An isoleucine in a surface loop sat at the heart of this site, with a leucine and a methionine nearby and a tyrosine and polar residues toward the edges. It belonged to the target, a putative restriction endonuclease from Bacteroidota, or possibly one domain of it. The binder was a 64-residue minibinder. All the structures and binding effects described here came from computational prediction, and none from an experiment.

Target sequence: MAIQAIEITEIETPLEEAMSLNHSRLIYRLSILLSQYDERFDIMPELELELRAGRSKPDLSIFQNLSFNWKEDIIRYTEPPITAIEILSPTQAYDALTGKIWKIYFPSNVHSAWIVMPSIQTIQLFLPNQPVQNFTECVFIDPITDITIDLRALFK

Starting binder: NPPPRTPRERRQARFVRAMADGSIEQARVFLPIFLEQFGVDDLEDMRREFPDNADFQRAYRKLR

In silico complex, binder last:
């Protein structure tokens, strides 16, 4: 009776999880522009969340009054951010991002959400019970936080 | 030589290129935003404004 060998295969990142060049750039550009708000907010790239309505990882999230213990870390943060930010990559379905907003973020008491659409250089603002607002080549504002971003400065 | 594009014309071209190059699902999201921003009533009015534009013809075939 032959003994079958166990093969160890290198784990590959699924395509829909691969970060594109423009997506990666925009995480950086948004972080830089949002850093002017560091005294009021905590800007958190790539933080894994376990919220009341489900697990998600926004591309960026905006919190207030976070505390950091550099000796004791937290895996999957359980408090909702004020704002969740998603960047639309070429490999993602738009409905996957709006699904996160309507099914996870807003039911979990996230107060605003952004979808950044790089190819048309636009940010969509989502607020509960309001129509989506589109901002292109102008100053974006989120009324929940009073954060503003000049979109002409963002896509560089 | 034709005159340089205006900022509005560059923005229009960006939307048309994004619809032409993107997935059909993304193009369907971009179309109503384009129509609203540029005061265009529908896809056929876009067709009239870009009769010989290759990016638009690709976008039109995708979205019609």
């Amino acid at each position: 009776m032959a003994i079958q060998a166990i093969e160890i295969t290198e784990i590959e990142t699924p395509l829909e999880e691969a970060m594109s060049l423009n997506h990666s750039r925009l995480i950086y550009r948004l972080s830089i522009l949002l850093s002017q708000y560091d005294e009021r907010f905590d800007i958190m790239p790539e933080l894994e969340l376990e919220l009341r309505a489900g697990r998600s990882k926004p591309d960026l999230s905006i919190f207030q009054n976070l505390s950091f213990n550099w000796k004791e870390d937290i895996i999957r943060y359980t408090e909702p951010p004020i704002t969740a930010i998603e960047i639309l990559s070429p490999t993602q379905a738009y409905d996957a991002l709006t699904g996160k907003i309507w099914k996870i973020y807003f039911p979990s008491n996230v107060h605003s959400a952004w979808i950044v659409m790089p190819s048309i250089q636009t940010i969509q603002l989502f607020l509960p019970n309001q129509p989506v607002q589109n901002f292109t080549e102008c100053v974006f504002i989120d009324p929940i936080t009073d954060i503003t971003i000049d979109l002409r400065a963002l896509f560089k | 030589n034709p005159p340089p594009r205006t900022p509005r014309e560059r923005r229009q071209a960006r939307f048309v290129r994004a619809m032409a190059d993107g997935s059909i699902e993304q193009a369907r999201v971009f179309l109503p935003i384009f129509l609203e921003q540029f005061g265009v009533d529908d896809l056929e009015d876009m067709r009239r404004e870009f009769p010989d534009n290759a990016d638009f013809q690709r976008a039109y075939r995708k979205l019609r």

That isoleucine was the target's I120, and the binder approached it with two helices. On helix 1, R11 formed a salt bridge with the target's E137, R14 and F15 lay against I120, and A18 met S119. On helix 2, F30 nestled among the target's L88, M117 and I120, while Q26 hydrogen-bonded to the backbone of S89 and Q92. The binder's V29 rested on the target's Y94, I33 on N134, and Q37 hydrogen-bonded to T136. Each mutant was compared with its parent, the best design up to that point, and every substitution was in the binder.

V16→L, in helix 1, was expected to give a stronger binder. Neither valine nor leucine made lasting contact with the target, so the interface offered no direct explanation. Leucine suits a helix better than the β-branched valine does, and it may have steadied the binder's fold. This mutant became the parent.

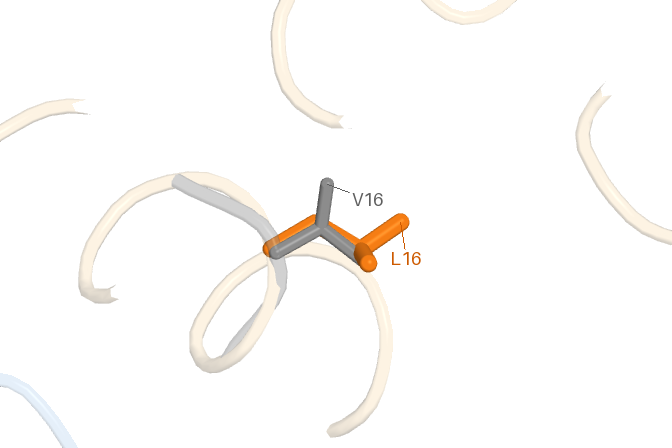
V16→L, with no target residue near enough to draw; in the close-ups, old side chains are gray, new ones orange and target residues blue. Only one of the repeated predictions is pictured each time, with dashes for its possible hydrogen bonds; some don't hold up in repeat predictions, and the text doesn't count them.

With R11→M + E25→W, predicted binding was weaker. Methionine in helix 1 lay against the target's T136 and E137 but could not replace the arginine's salt bridge. In the parent, E25 of helix 2 rested on the target's A93 and Y94 and hydrogen-bonded to the backbone of Y94 and D95, whereas tryptophan found no stable partner. Elsewhere, the binder's R14 lost a salt bridge to E137 and Q37 its bond to T136, although F15 reached T136 and E36 bonded to N134. Either substitution could have been responsible, and neither was kept.

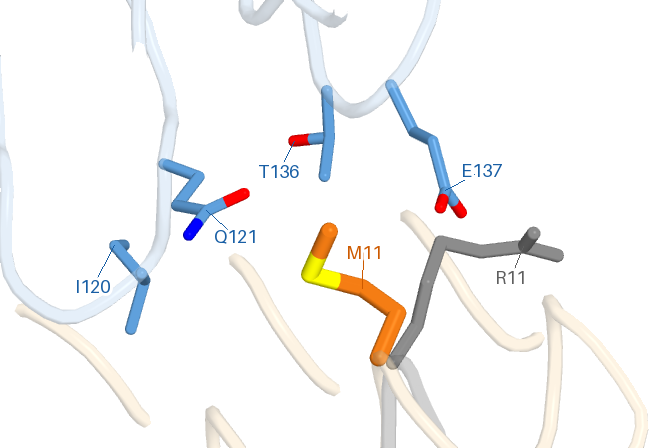
R11→M, shown with the target's I120, Q121, T136 and E137.

N53→D was predicted to be neutral. This loop position did not engage the target as either an amide or an acid, so the added charge apparently mattered little. The parent stayed as it was.

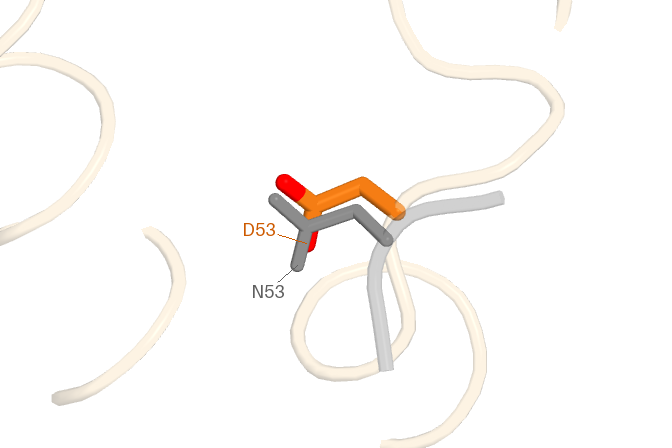
N53→D, with no target residue close enough to appear.

I24→L likewise left predicted binding about the same and was not adopted. It exchanged one hydrophobic side chain for its isomer at a helix 2 position that had no steady hold on the target before or after.

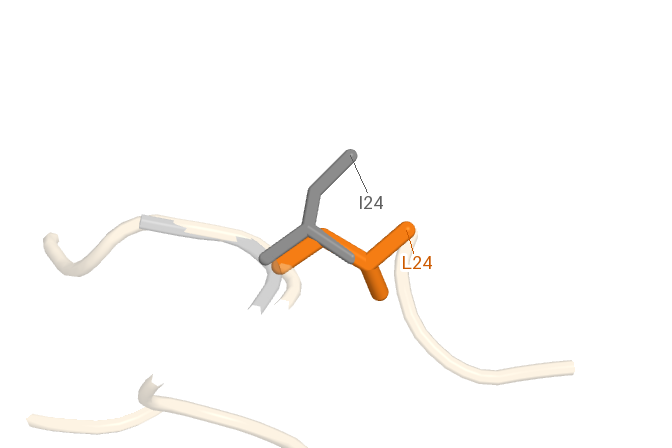
I24→L, with no target residue within drawing distance.

R10→I was expected to reduce affinity and was set aside. Neither side chain at this helix 1 position touched the target consistently, and the binder's E36 actually gained a hydrogen bond to the target's N134, so the contacts did not account for the decline. Perhaps the arginine supported the helix, or its charge was useful at a distance from the target's E137.

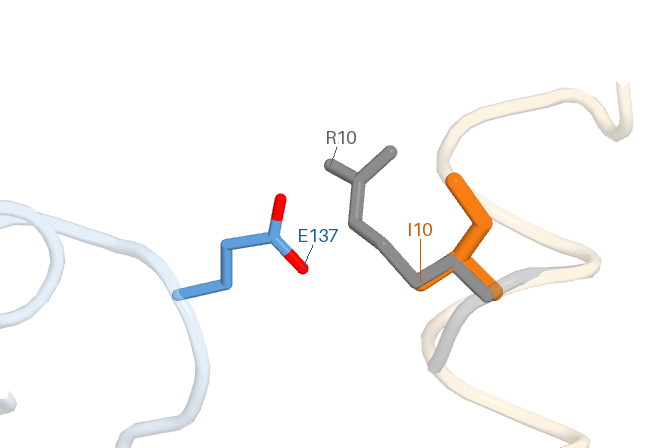
R10→I, shown with the target's E137.

For F15→Y, predicted binding was far weaker. The ring in helix 1 still lay on the target's I120, and its new hydroxyl hydrogen-bonded to T122 and T136. On paper that looked like a gain. But a hydroxyl must give up water to enter an interface, and these bonds may not have repaid that cost, or may have strained the ring's position. Extra hydrogen bonds were no guarantee of a better design, and phenylalanine stayed.

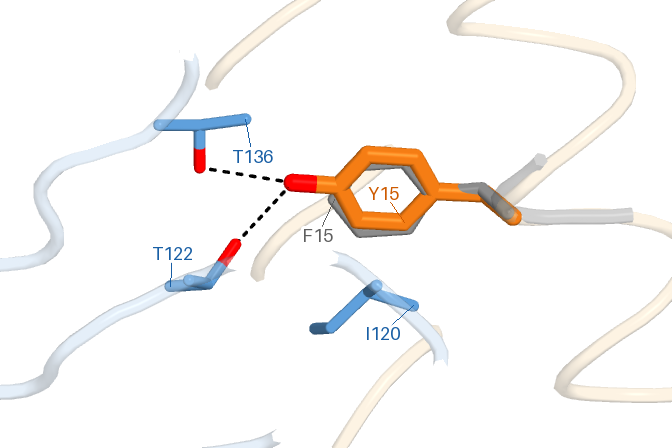
F15→Y, shown with the target's I120, T122 and T136.

R10→Y was predicted to be strongly deleterious, and the binder could no longer be placed on the target with confidence. There were thus no reliable new contacts to examine. Both isoleucine and tyrosine removed a flexible, positively charged side chain, which suggested that the arginine contributed something even without a steady partner. It was retained.

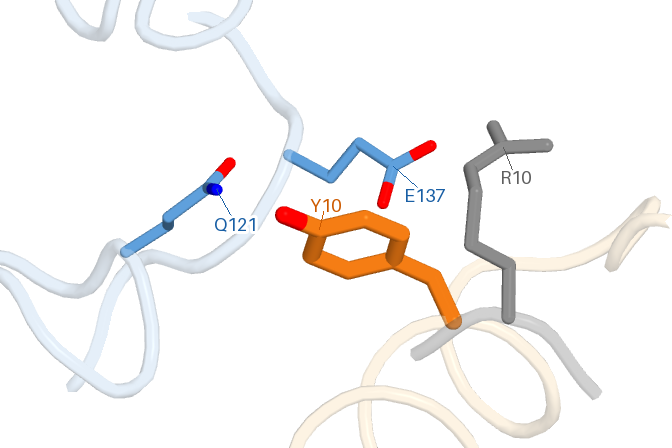
R10→Y, laid onto the parent's pose, with the target's Q121 and E137.

The V29→I mutant was expected to be a much weaker binder, although it added only one carbon to helix 2. Isoleucine still rested on the target's Y94, but the binder's Q26 lost its hydrogen bond to the S89 backbone and F30 came away from L88. The extra bulk may have nudged the helix out of its seat, at the expense of its neighbours. Valine was kept.

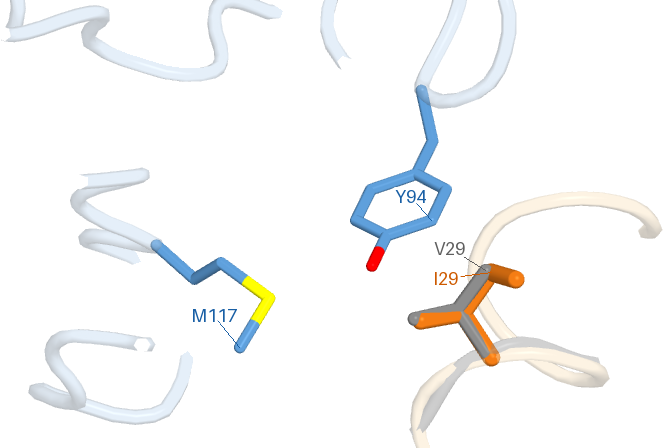
V29→I, shown with the target's Y94 and M117.

R11→H was expected to reduce affinity sharply, and it yielded no dependable model of the complex. The parent's arginine lay along the target's E137 and paired with its charge. Histidine is shorter and mostly uncharged at neutral pH, so it probably could not do that job, any more than methionine had. The parent was unchanged.

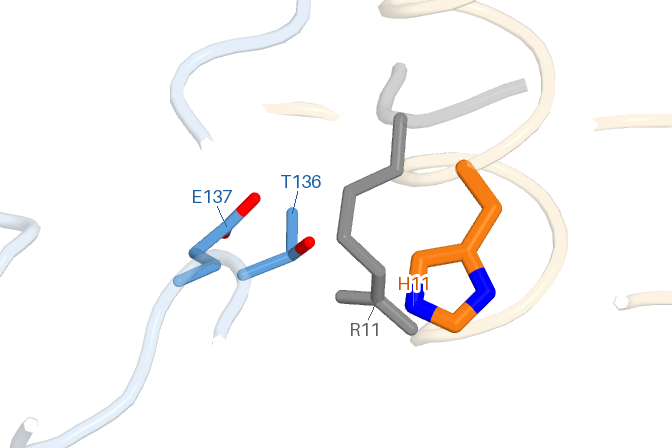
R11→H, overlaid on the parent's pose, with the target's T136 and E137.

E25→Y was inferior by the score and was dropped. Like tryptophan before it, tyrosine gave up the glutamate's contacts with the target's A93, Y94 and D95 and established nothing lasting in return. The glutamate sat close to the like charge of D95, which might have seemed a flaw. However, backbone amides at the start of a helix are good partners for a carboxylate, and those hydrogen bonds plausibly outweighed the repulsion.

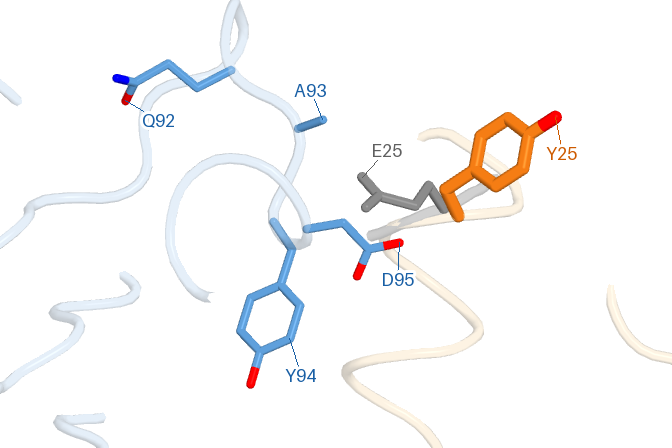
E25→Y, shown with the target's Q92, A93, Y94 and D95.

F30→E made predicted binding much weaker, leaving the binder's placement uncertain. In the parent, this phenylalanine of helix 2 covered the target's L88, M117 and I120. A carboxylate there would have had to shed water to face hydrophobic side chains, a likely reason for the decline. The substitution was rejected.

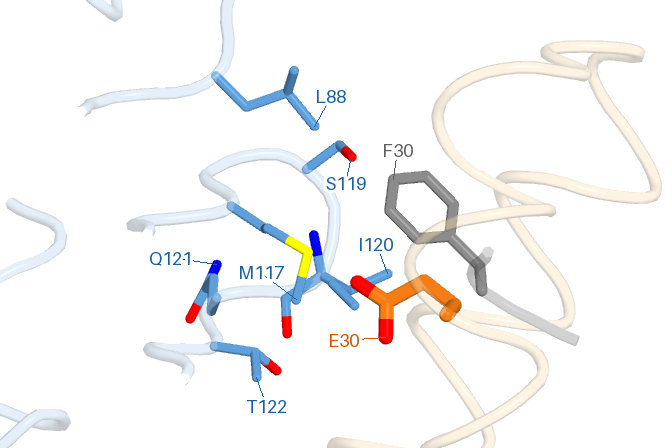
F30→E, superimposed on the parent's pose, with the target's L88, M117, S119, I120, Q121 and T122.

F30→S was also predicted to be highly deleterious, again without a trustworthy pose. Serine carries no charge, so charge alone could not explain both results. What the two mutants shared was the loss of a large nonpolar ring, which the hydrophobic patch seemed to need. F30 remained.

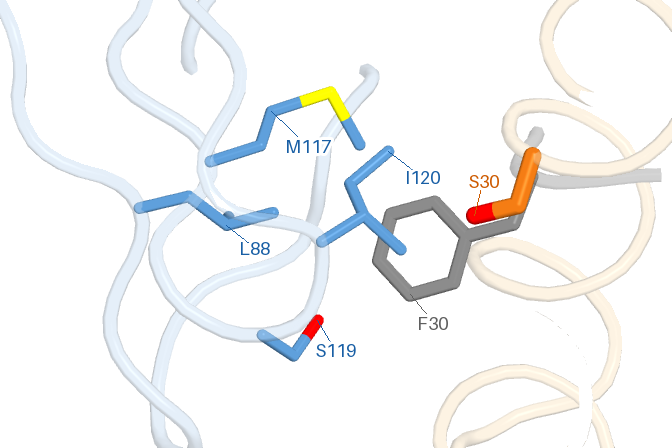
F30→S, shown with the target's L88, M117, S119 and I120.

G22→A was expected to enhance affinity. The position lay in the loop between the two helices and had no steady contact with the target in either form. Around it the interface shifted: the binder's I33 reached the target's I120, while R14 left I120 and Q121 and Q37 lost its bond to T136. That mixed exchange did not clearly explain the gain, though alanine may have stiffened the loop. The new parent carried V16→L + G22→A.

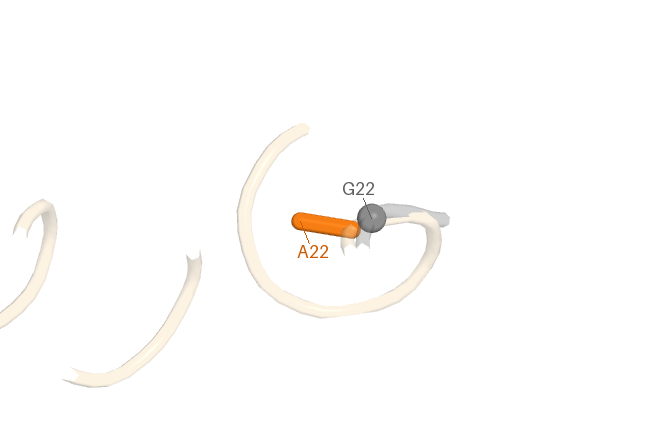
G22→A, with no target residue near enough to show.

V29→R + F30→Y gave a mutant expected to be a far weaker binder, with no convincing placement on the target. It put a long, charged side chain where valine had met the target's Y94, and a hydroxyl on the ring facing the hydrophobic patch. Both fitted the earlier sensitivity of these helix 2 positions, but their effects could not be separated. Neither was carried forward.

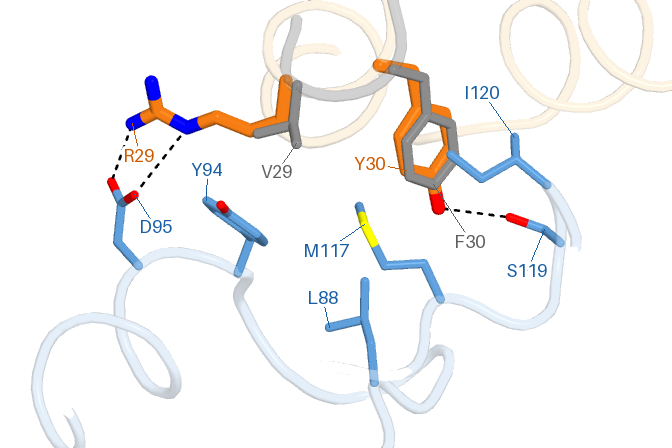
V29→R + F30→Y, shown with the target's L88, Y94, D95, M117, S119 and I120.

D21→F + P32→F was predicted to be beneficial. Neither position, in helix 1 and helix 2 respectively, held on to the target before or after. Elsewhere, the binder's R14 returned to the target's I120 and Q121 and F15 gained T136, while I33 left I120 and Q37 left T136. Replacing proline and aspartate, both poor helix formers, may have improved the helices that presented the contact residues, but neither substitution was tested alone. Both joined the parent.

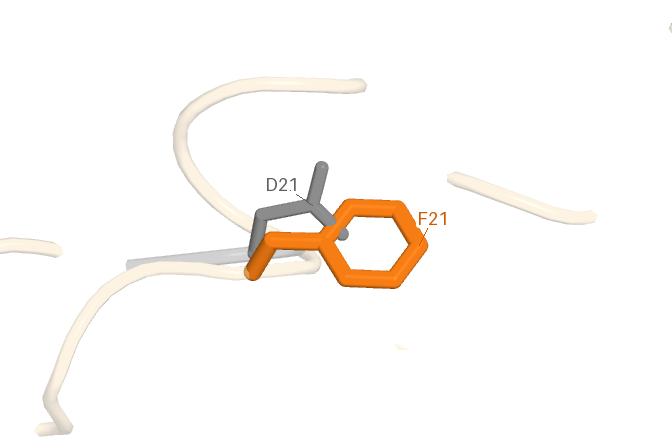
D21→F, with no target residue close enough to draw.

With E36→D, predicted binding was essentially unchanged. The shorter acid in helix 2 lost the glutamate's hydrogen bond to the target's N134. Meanwhile, the binder's Q37 regained its bond to T136, and F15 slipped off that residue. The polar contacts along this edge appeared to be interchangeable or of little weight, and the parent kept E36.

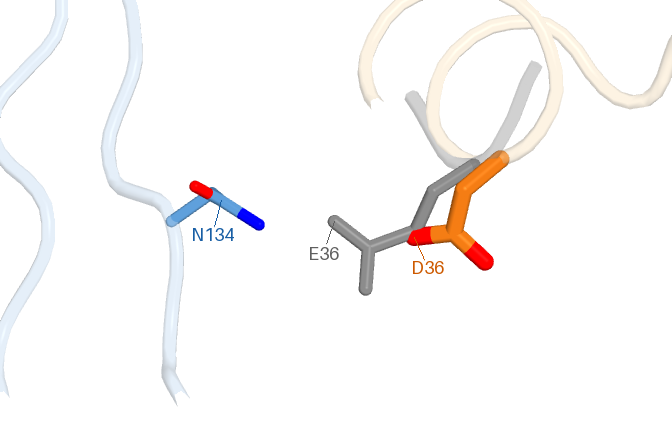
E36→D, shown with the target's N134.

A18→R was expected to reduce affinity severely, and no reliable bound arrangement emerged. The parent's alanine, in helix 1, sat directly against the target's S119. There was probably too little room for arginine where the helix came so close to the target's loop, and alanine stayed.

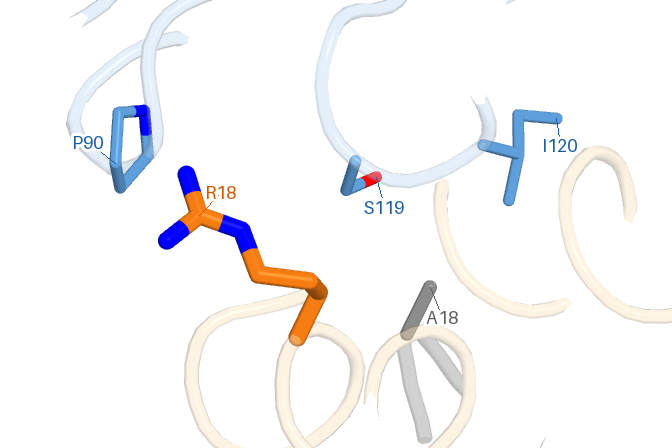
A18→R, shown with the target's P90, S119 and I120.

The best design overall therefore carried V16→L + D21→F + G22→A + P32→F. Its interface was modelled with confidence, and its predicted binding was far stronger than that of the starting binder.

Final binder: NPPPRTPRERRQARFLRAMAFASIEQARVFLFIFLEQFGVDDLEDMRREFPDNADFQRAYRKLR

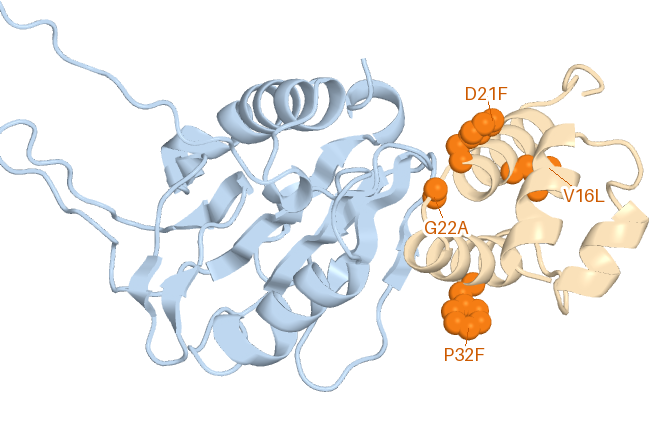
The whole final complex, with the target in pale blue, the binder in pale orange and the side chains that differ from the start as orange spheres.

So what did this target want? The predictions favored a large nonpolar ring at binder position 30, against the target's L88 and I120, and phenylalanine over tyrosine at 15, against I120 and T136. They favored small side chains at the close approaches, with A18 on the target's S119 and V29 on Y94. Around this core, they preferred arginine at 11 beside the target's E137, arginine at 10 despite its lack of steady contact, and glutamate at 25 for the backbone of Y94 and D95. The binder's R14, Q26 and I33 also carried the final interface, through a salt bridge to E137, backbone hydrogen bonds to S89 and Q92, and contact with M117 and N134 respectively, although none was varied. The bond from E36 to N134 seemed dispensable.

The changes to avoid, by these predictions, were polar side chains in the hydrophobic centre, added bulk at 18 or 29, aromatics at 25, and loss of the arginines at 10 and 11. Every retained substitution lay at a position without steady target contact. The predictions thus favored preserving the contact residues and refining the helices and loop that held them in place.